# Reshaping an antibody interface against YoeB

The target was the bacterial endoribonuclease YoeB.

Target sequence (residues named without a prefix): MRKLSFHTEGRDDLMWWVEHDRRIAKKIRKLMEGALRDPFGGSGKPEPLKHRGPNRWSRRITGEHRPAYAVADEEITVVSARGHY

Starting antibody Fv (heavy chain H: and light chain L:, each numbered sequentially): VH: QVQLVQSGAEVKKPGASVKVSCKAFGYTFTDYGIHWVRQAPGQGLEWVGWINIKKGKTNYAQKFQGRVTMTRDTSISTAYMELSRLRSDDTAVYYCARFIYSPITDGIWGQGTMVTVSS VL: DIQMTQSPSSVSASVGDRVTIACRASESIGKNLNWYQQRPGKAPQLLIYAARYLESGVPSRFSGSGSGTDFTLTINSLQPEDFATYYCQQQYRFPRTFGGGTKLEIK

Modelled complex:
């Protein structure tokens, strides 16, 4: 099973949520745990991204926010966790 | 124009070693791993192993553990697979491949390298 | 290791037919499944990744479905170039493993 990693932006976004709305930070954690088991299916309506780099996916947490992550052979990297560009 | 180009066919005797090269073109070589897959004549696909190009970490199928070494030279965008103590049942076409996980990146296989092991 | 079982091992069909190929994983792999096409004498080519997404340039007559342990590849309205061998492959964990293949032959 893949391991979970964070780019600087993804880590900073998560910490921003910890400081501003811990409820959302917990939802991000739950979504990323699900993505580790199945990066392409499950909750949050995972969708491949056509922009912002290779192997990128997003999941919906609430309304306006869609964390983005990259899928690799052995790991998943959270690249952002605020906004929904 | 993403491409993987492999070295040419090899004929070896049992007990020898072979080293197959796989040169990458048209993409940032260090951004993706390389998998090696073989196919014996008339048979299916068999995964040999993988190398993380950036870090050099490897993972090998159990049956090749101890006989296969995967390396890379990032200065020339080239991955290598070396298989030692060859035997006749190692006769196969050996492919290198970049696997994908989204629509933006193409899944690319090399053209294959025939390795024939015979006395 | 995750065993991948394909069925049938071969199919005889005509141009215009609809064909379905099955792939079963020995444990749940979510949607971590790819389908490859291999024409005689050629390297495999990716058709479908993540169980259902078509690779660039793959005709819409190909489709994939499934999640967990049971997956299918469907080819609608077979064309002459579709007569090849098809492999499923799990990408859930190391070692990566392939199904045994399904040879699609002209009837």
């Amino acid at each position: 099973m893949r391991k979970l990693s964070f780019h600087t932006e993804g880590r900073d976004d998560l910490m921003w949520w910890v400081e501003h709305d811990r409820r959302i930070a917990k939802k991000i954690r739950k979504l990323m745990e699900g993505a580790l088991r199945d990066p392409f299916g499950g909750s949050g309506k995972p969708e491949p991204l056509k922009h912002r780099g290779p192997n990128r996916w997003s999941r919906r947490i609430t309304g306006e926010h869609r964390p983005a992550y990259a899928v690799a052979d052995e790991e998943i990297t959270v690249v952002s966790a605020r906004g929904h560009y | 124009q993403v491409q993987l180009v492999q070295s040419g066919a090899e004929v070896k005797k049992p007990g020898a070693s072979v080293k197959v090269s796989c040169k990458a073109f048209g993409y940032t070589f260090t951004d993706y791993g390389i998998h090696w897959v073989r196919q014996a004549p008339g048979q299916g696909l068999e995964w040999v192993g993988w190398i993380n190009i950036k870090k050099g970490k490897t993972n090998y199928a159990q049956k090749f553990q101890g006989r296969v070494t995967m390396t890379r030279d990032t200065s020339i965008s080239t991955a290598y697979m070396e298989l030692s103590r060859l035997r006749s049942d190692d006769t196969a076409v050996y492919y290198c491949a970049r696997f994908i996980y989204s629509p933006i990146t193409d899944g690319i296989w090399g053209q294959g390298t025939m390795v024939t092991v015979s006395s | 290791d995750i065993q991948m079982t394909q069925s049938p091992s071969s199919v005889s069909a005509s141009v215009g037919d609809r064909v379905t190929i099955a792939c079963r994983a020995s444990e749940s792999i979510g949607k971590n499944l790819n389908w490859y096409q291999q024409r005689p004498g050629k390297a495999p080519q990716l058709l479908i990744y993540a169980a259902r997404y078509l690779e660039s340039g793959v005709p819409s007559r190909f489709s994939g479905s499934g999640s967990g342990t049971d997956f299918t590849l469907t080819i609608n309205s077979l064309q002459p170039e579709d007569f090849a061998t098809y492999y499923c492959q799990q990408q859930y964990r190391f070692p990566r493993t392939f199904g045994g293949g399904t040879k699609l032959e002209i009837k």

Every structure and outcome here was computed, not measured in an assay.

## Candidate 1

With H:I100H/H:Y101N/L:Y53N/L:F94N, predicted binding dropped sharply. In CDR-H3, H:Y101 had rested against F40, N55, V71, A72 and D73, while L:Y53 had covered P48 and W57. Losing these rings may have removed important packing, but no reliable pose emerged to show it.

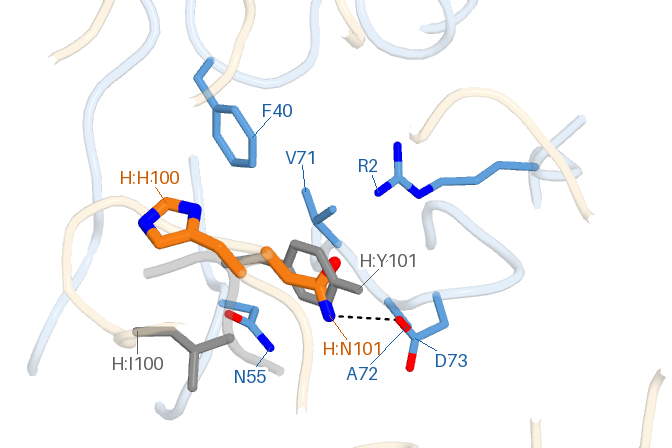
H:Y101N/H:I100H near F40, N55 and D73, with old side chains gray, new ones orange and target residues blue. Throughout, dashed lines are the polar contacts of just the one model drawn; the text goes by what most predictions agree on, which may be fewer bonds.

## Candidate 2

H:S102G/H:D106N was predicted to strengthen binding greatly and became the working design. H:G102 gave up serine's side-chain contacts with N55 but kept the backbone hydrogen bond. Neither residue at H:106 made steady contact. Elsewhere, H:G33 gained a backbone bond to D73 and H:K57 a salt bridge to E74, while H:Y32 lost its packing on P54. Glycine's flexibility, the removal of a negative charge, or both may have let CDR-H3 settle better.

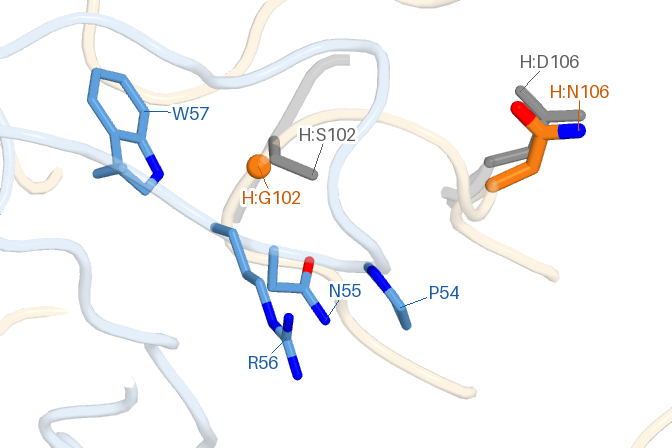
H:S102G/H:D106N beside P54, N55 and W57.

## Candidate 3

The H:I100G/H:I104G variant gained predicted affinity and was carried forward. H:100 still only grazed N55, and H:104 lost its packing on K50, H51 and G53. However, L:N32 gained a hydrogen bond to D38, and framework residue L:Y49 met W57. A slimmer CDR-H3 perhaps let the light chain fit more closely.

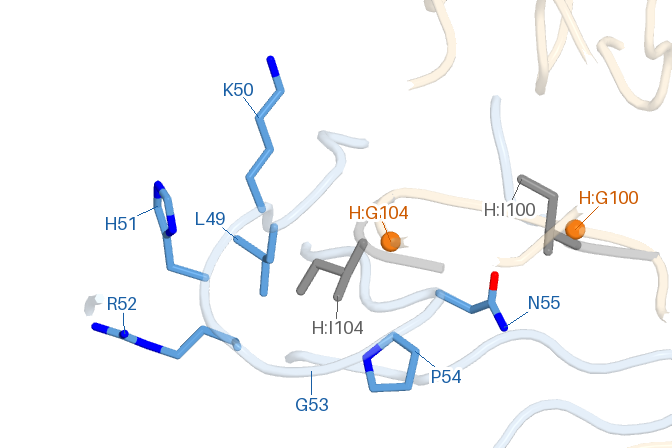
H:I104G/H:I100G along the target stretch from L49 to N55.

## Candidate 4

With H:T30L/H:G102S, modelled binding fell far below that of the working design. H:30 made no steady contact either way. The restored serine packed against N55, but H:P103 lost its backbone bond to N55 and its contact with K50, and H:G33 released D73. Serine's own contacts seemed to come at a cost to others.

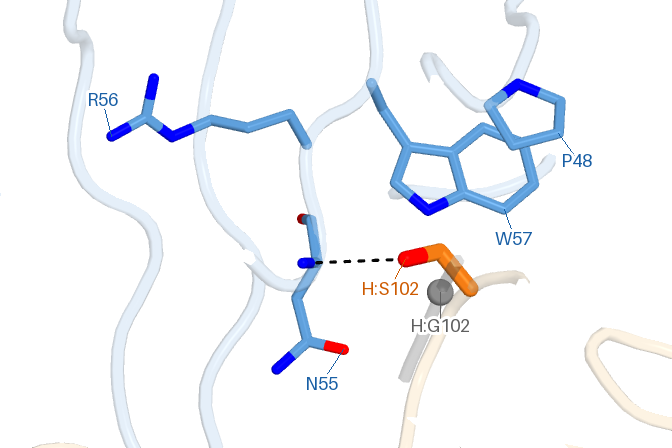
H:G102S near P48, N55 and W57.

## Candidate 5

H:W50Y/H:Y101N was expected to weaken binding. In CDR-H2, H:Y50 still lay against D73 and E74 but lacked tryptophan's hydrogen bond to D73. H:N101 kept the backbone bonds to N55 and W57 and bonded to R2, yet no longer reached F40 or D73. Both substitutions took a donor from the same carboxylate, a plausible reason for the loss.

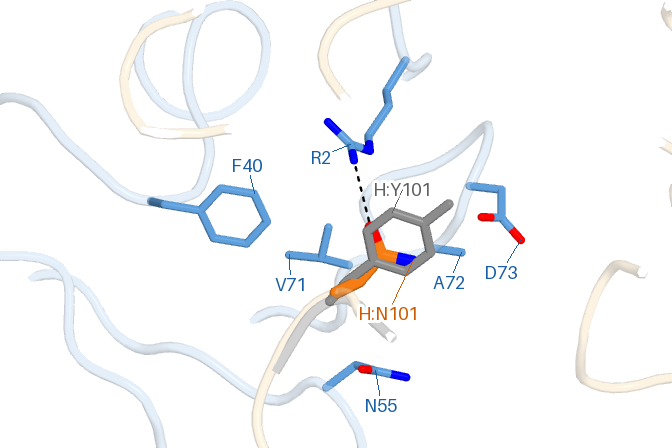
H:Y101N among R2, F40, V71 and D73.

## Candidate 6

The H:H35N/H:Y101I/H:G102Y/L:R96K variant lost much of its predicted affinity and had no dependable pose. H:H35, H:Y101 and L:R96 had all hydrogen-bonded to D73. Disturbing that network, or putting a large ring beside N55 at H:102, could have been responsible.

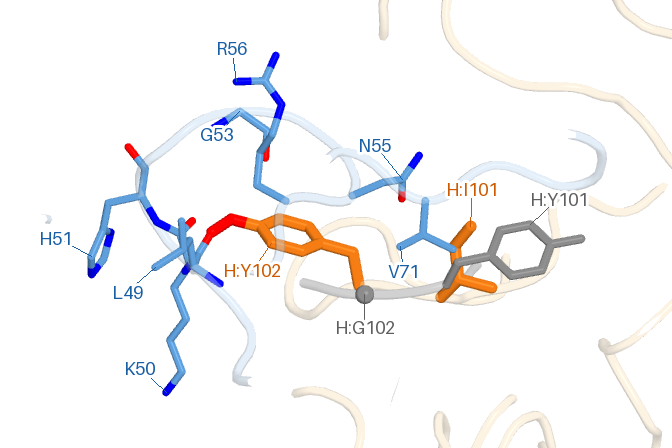
H:Y101I/H:G102Y near K50, N55 and V71.

## Candidate 7

With H:T30L/H:G100P/H:G102S/H:G107D, computed binding dropped steeply. H:L30 and H:D107 made no steady contact, and H:P100 only brushed N55. Serine bonded to N55 and packed on W57, but H:P103 again lost its backbone bond to N55, suggesting that the loop fitted less well without these glycines.

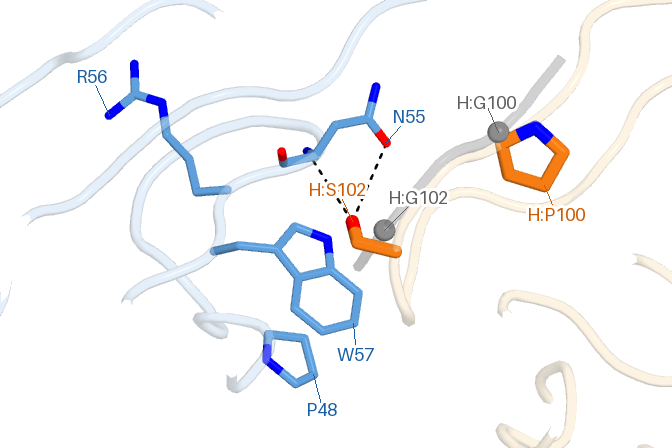
H:G102S/H:G100P beside N55, R56 and W57.

## Candidate 8

H:Y32F/H:N106Q/L:Y92E/L:F94V was predicted to weaken binding. In the working design, H:N106 had come to hydrogen-bond to N55. The longer glutamine packed on P54 and N55 without that bond, so amide reach may have mattered. H:F32 gained packing on P54, the two CDR-L3 positions remained peripheral, and H:W50 lost its bond to D73.

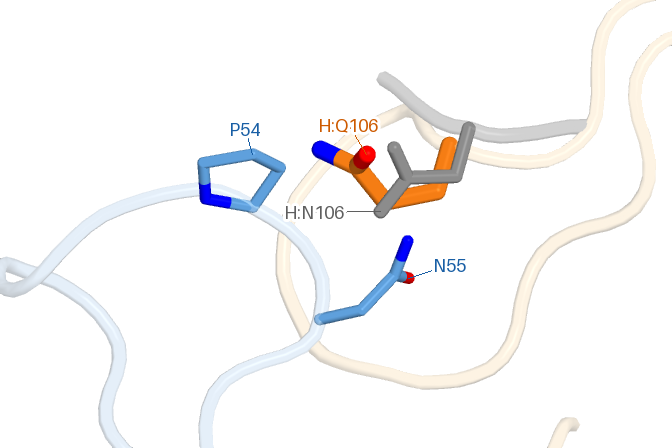
H:N106Q next to P54 and N55.

## Candidate 9

The H:W50Y/L:R93E variant roughly kept its predicted affinity and was not adopted. H:Y50 preserved the aromatic packing and hydrogen-bonded to E74 instead of D73, while L:E93 lost a glancing contact with M1. The H:K57 salt bridge disappeared, but L:F94 settled against E74. These exchanges apparently balanced out.

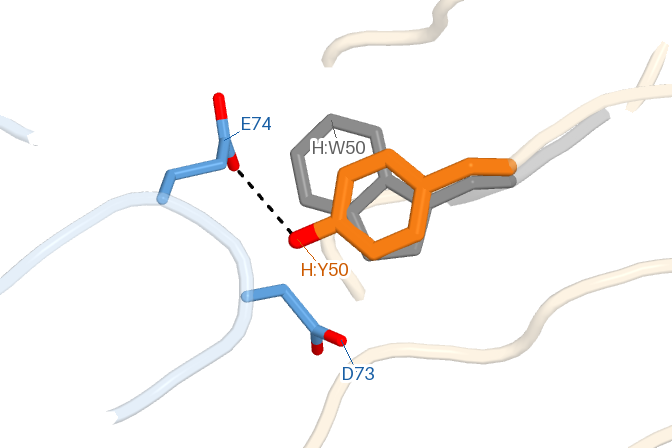
H:W50Y against D73 and E74.

## Candidate 10

With H:G100P/H:G102S/H:N106D/L:E55Q, binding fell heavily in the model. Serine added contacts with N55, but H:D106, lacking asparagine's side-chain donor, lost its bond there. L:55 had no steady contact before or after. The bonds from H:G33 to D73 and H:K57 to E74 also vanished, consistent with undoing candidate 2.

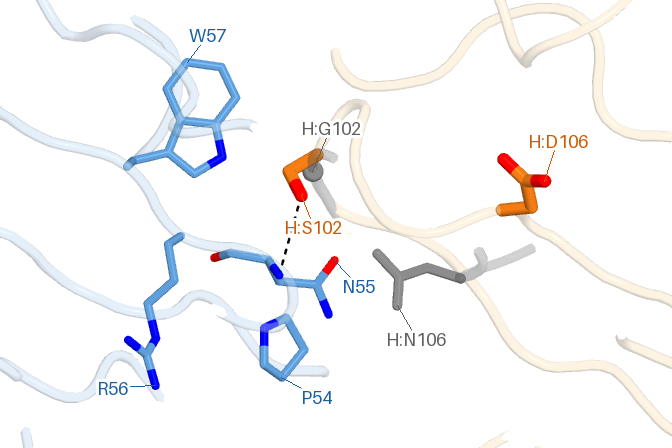
H:G102S/H:N106D around P54 and N55.

## Candidate 11

H:P103N/H:N106I was expected to weaken binding. H:N103 retained the backbone bond to N55 and packing on L49 and K50, but lost proline's packing on P48 and N55. Nonpolar H:I106 could not replace the amide's bond to N55. Either loss, or a less rigid loop, might explain the decline.

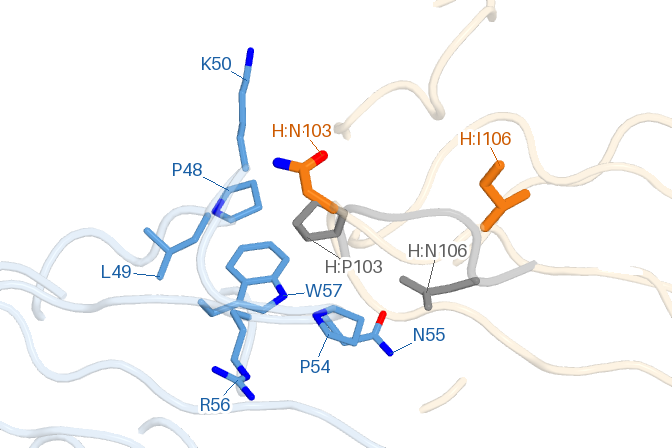
H:P103N/H:N106I near P48, K50 and N55.

## Candidate 12

The H:G102S/L:Y53L variant suffered a large loss of predicted affinity. In CDR-L2, the smaller leucine held W57 but missed P48. Serine once more engaged N55 while H:P103 lost its hold on K50 and N55, adding to the suspicion that a side chain at H:102 displaced its neighbour.

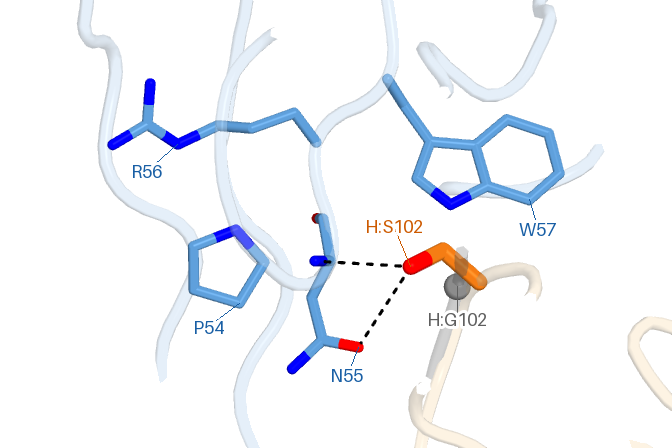
H:G102S beside P54, N55 and W57.

## Candidate 13

With H:W50N/H:Y101N, modelled binding dropped. H:N50 scarcely reached D73 and E74. H:N101 hydrogen-bonded to R2 and D73 but no longer packed on F40 or A72. H:K55 gained a salt bridge to E75 as H:K57 lost its own to E74. The new polar contacts seemingly could not replace two broad aromatic surfaces.

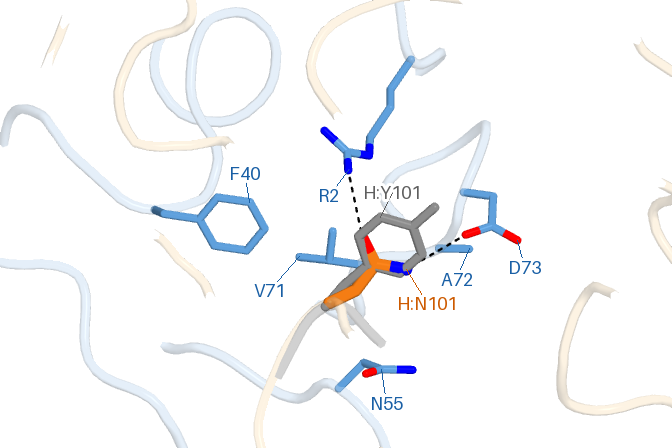
H:Y101N amid R2, N55, V71 and D73.

## Candidate 14

H:F99Y/H:Y101R was predicted to weaken binding severely. H:Y99 lost a marginal contact with D73. H:R101 formed a salt bridge with D73 but gave up R2, F40 and N55. Charge pairing was probably a poor trade for a ring in this partly hydrophobic site, especially near positively charged R2.

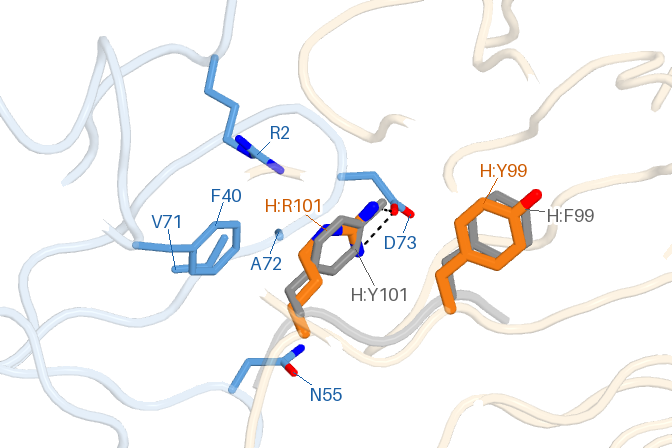
H:Y101R/H:F99Y near R2, F40 and D73.

## Candidate 15

The H:G33R/L:G30Y/L:K31I/L:Q91D variant lost a great deal of computed affinity. H:G33, L:K31 and L:Q91 had made backbone bonds to D73, D38 and R2, respectively. Bulky replacements for the two glycines may have crowded the interface, but the pose was too uncertain to tell.

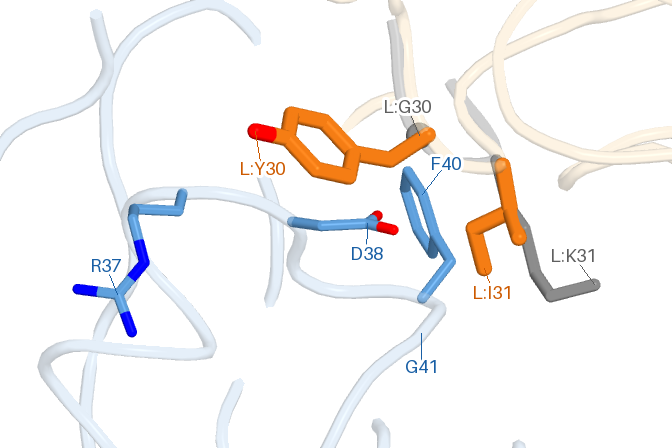
L:K31I/L:G30Y laid onto the working design's pose, near R37, D38 and F40.

## Candidate 16

With H:G100P/H:G102S, predicted binding dropped sharply. Proline only grazed N55, whereas serine bonded extensively to it. Meanwhile, H:P103 lost K50 and its backbone bond to N55, and H:H35 stopped packing on D73. Loop shape again appeared to matter more than one residue's added bonds.

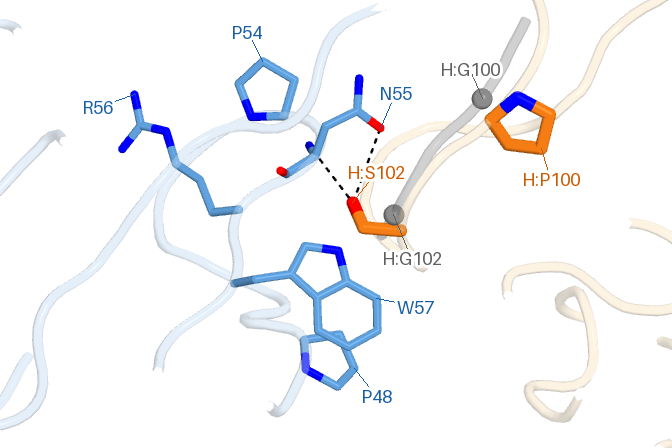
H:G102S/H:G100P near P48, N55 and W57.

## Candidate 17

H:T105S/H:G107D/L:K31N/L:Q91N was expected to strengthen binding and became the working design. In CDR-L1, L:N31 lost G41 but kept its packing on F40 and backbone bond to D38, adding a side-chain bond to that carboxylate. L:N91 preserved the backbone bond to R2, and neither heavy-chain position made steady contact. The new D38 bond may have helped, although L:N32 lost its own and no substitution was tested alone.

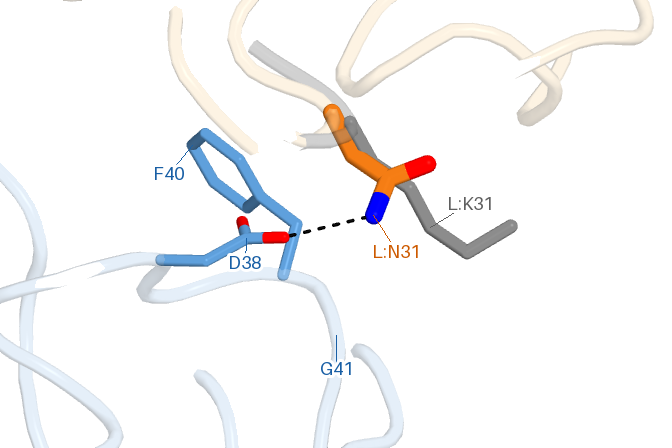
L:K31N beside D38, F40 and G41.

## The resulting design

The best design combined H:I100G/H:S102G/H:I104G/H:T105S/H:D106N/H:G107D/L:K31N/L:Q91N, from candidates 2, 3 and 17, and was predicted to bind far better than the starting antibody.

Final sequence: VH: QVQLVQSGAEVKKPGASVKVSCKAFGYTFTDYGIHWVRQAPGQGLEWVGWINIKKGKTNYAQKFQGRVTMTRDTSISTAYMELSRLRSDDTAVYYCARFGYGPGSNDIWGQGTMVTVSS VL: DIQMTQSPSSVSASVGDRVTIACRASESIGNNLNWYQQRPGKAPQLLIYAARYLESGVPSRFSGSGSGTDFTLTINSLQPEDFATYYCQQNYRFPRTFGGGTKLEIK

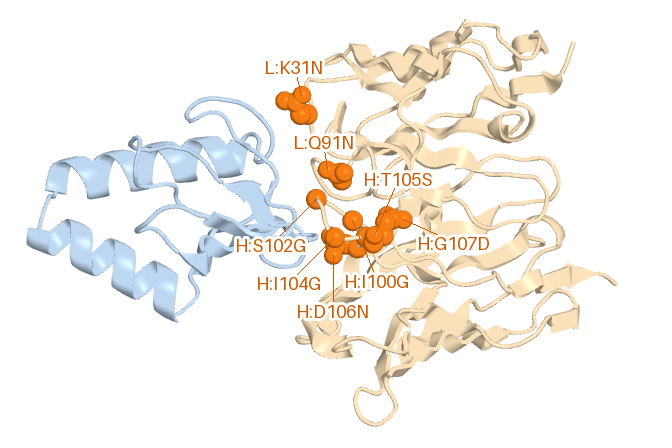
The final complex, with the target pale blue, the antibody pale orange and side chains that differ from the start as orange spheres.

## What YoeB asked of a binder

The predictions favored tyrosine at H:101, spanning F40, V71 and A72 while hydrogen-bonding to D73. Around acidic D73 and E74, they favored small H:G33, the donors H:H35 and H:N52, positive H:K57 and an aromatic ring at H:50.

Near N55, they favored a slim CDR-H3, with glycines at H:100, H:102 and H:104, proline at H:103 and asparagine at H:106. On the light chain, the preferred design held W57 with L:Y49, L:A50 and L:Y53, and met D38 and R2 with the amides of L:N31 and L:N32.

The clearest things to avoid were replacing H:Y101 and adding a side chain at H:G102. Although these substitutions always came with others, every candidate carrying one lost predicted affinity, even when the new residue added a hydrogen bond or salt bridge.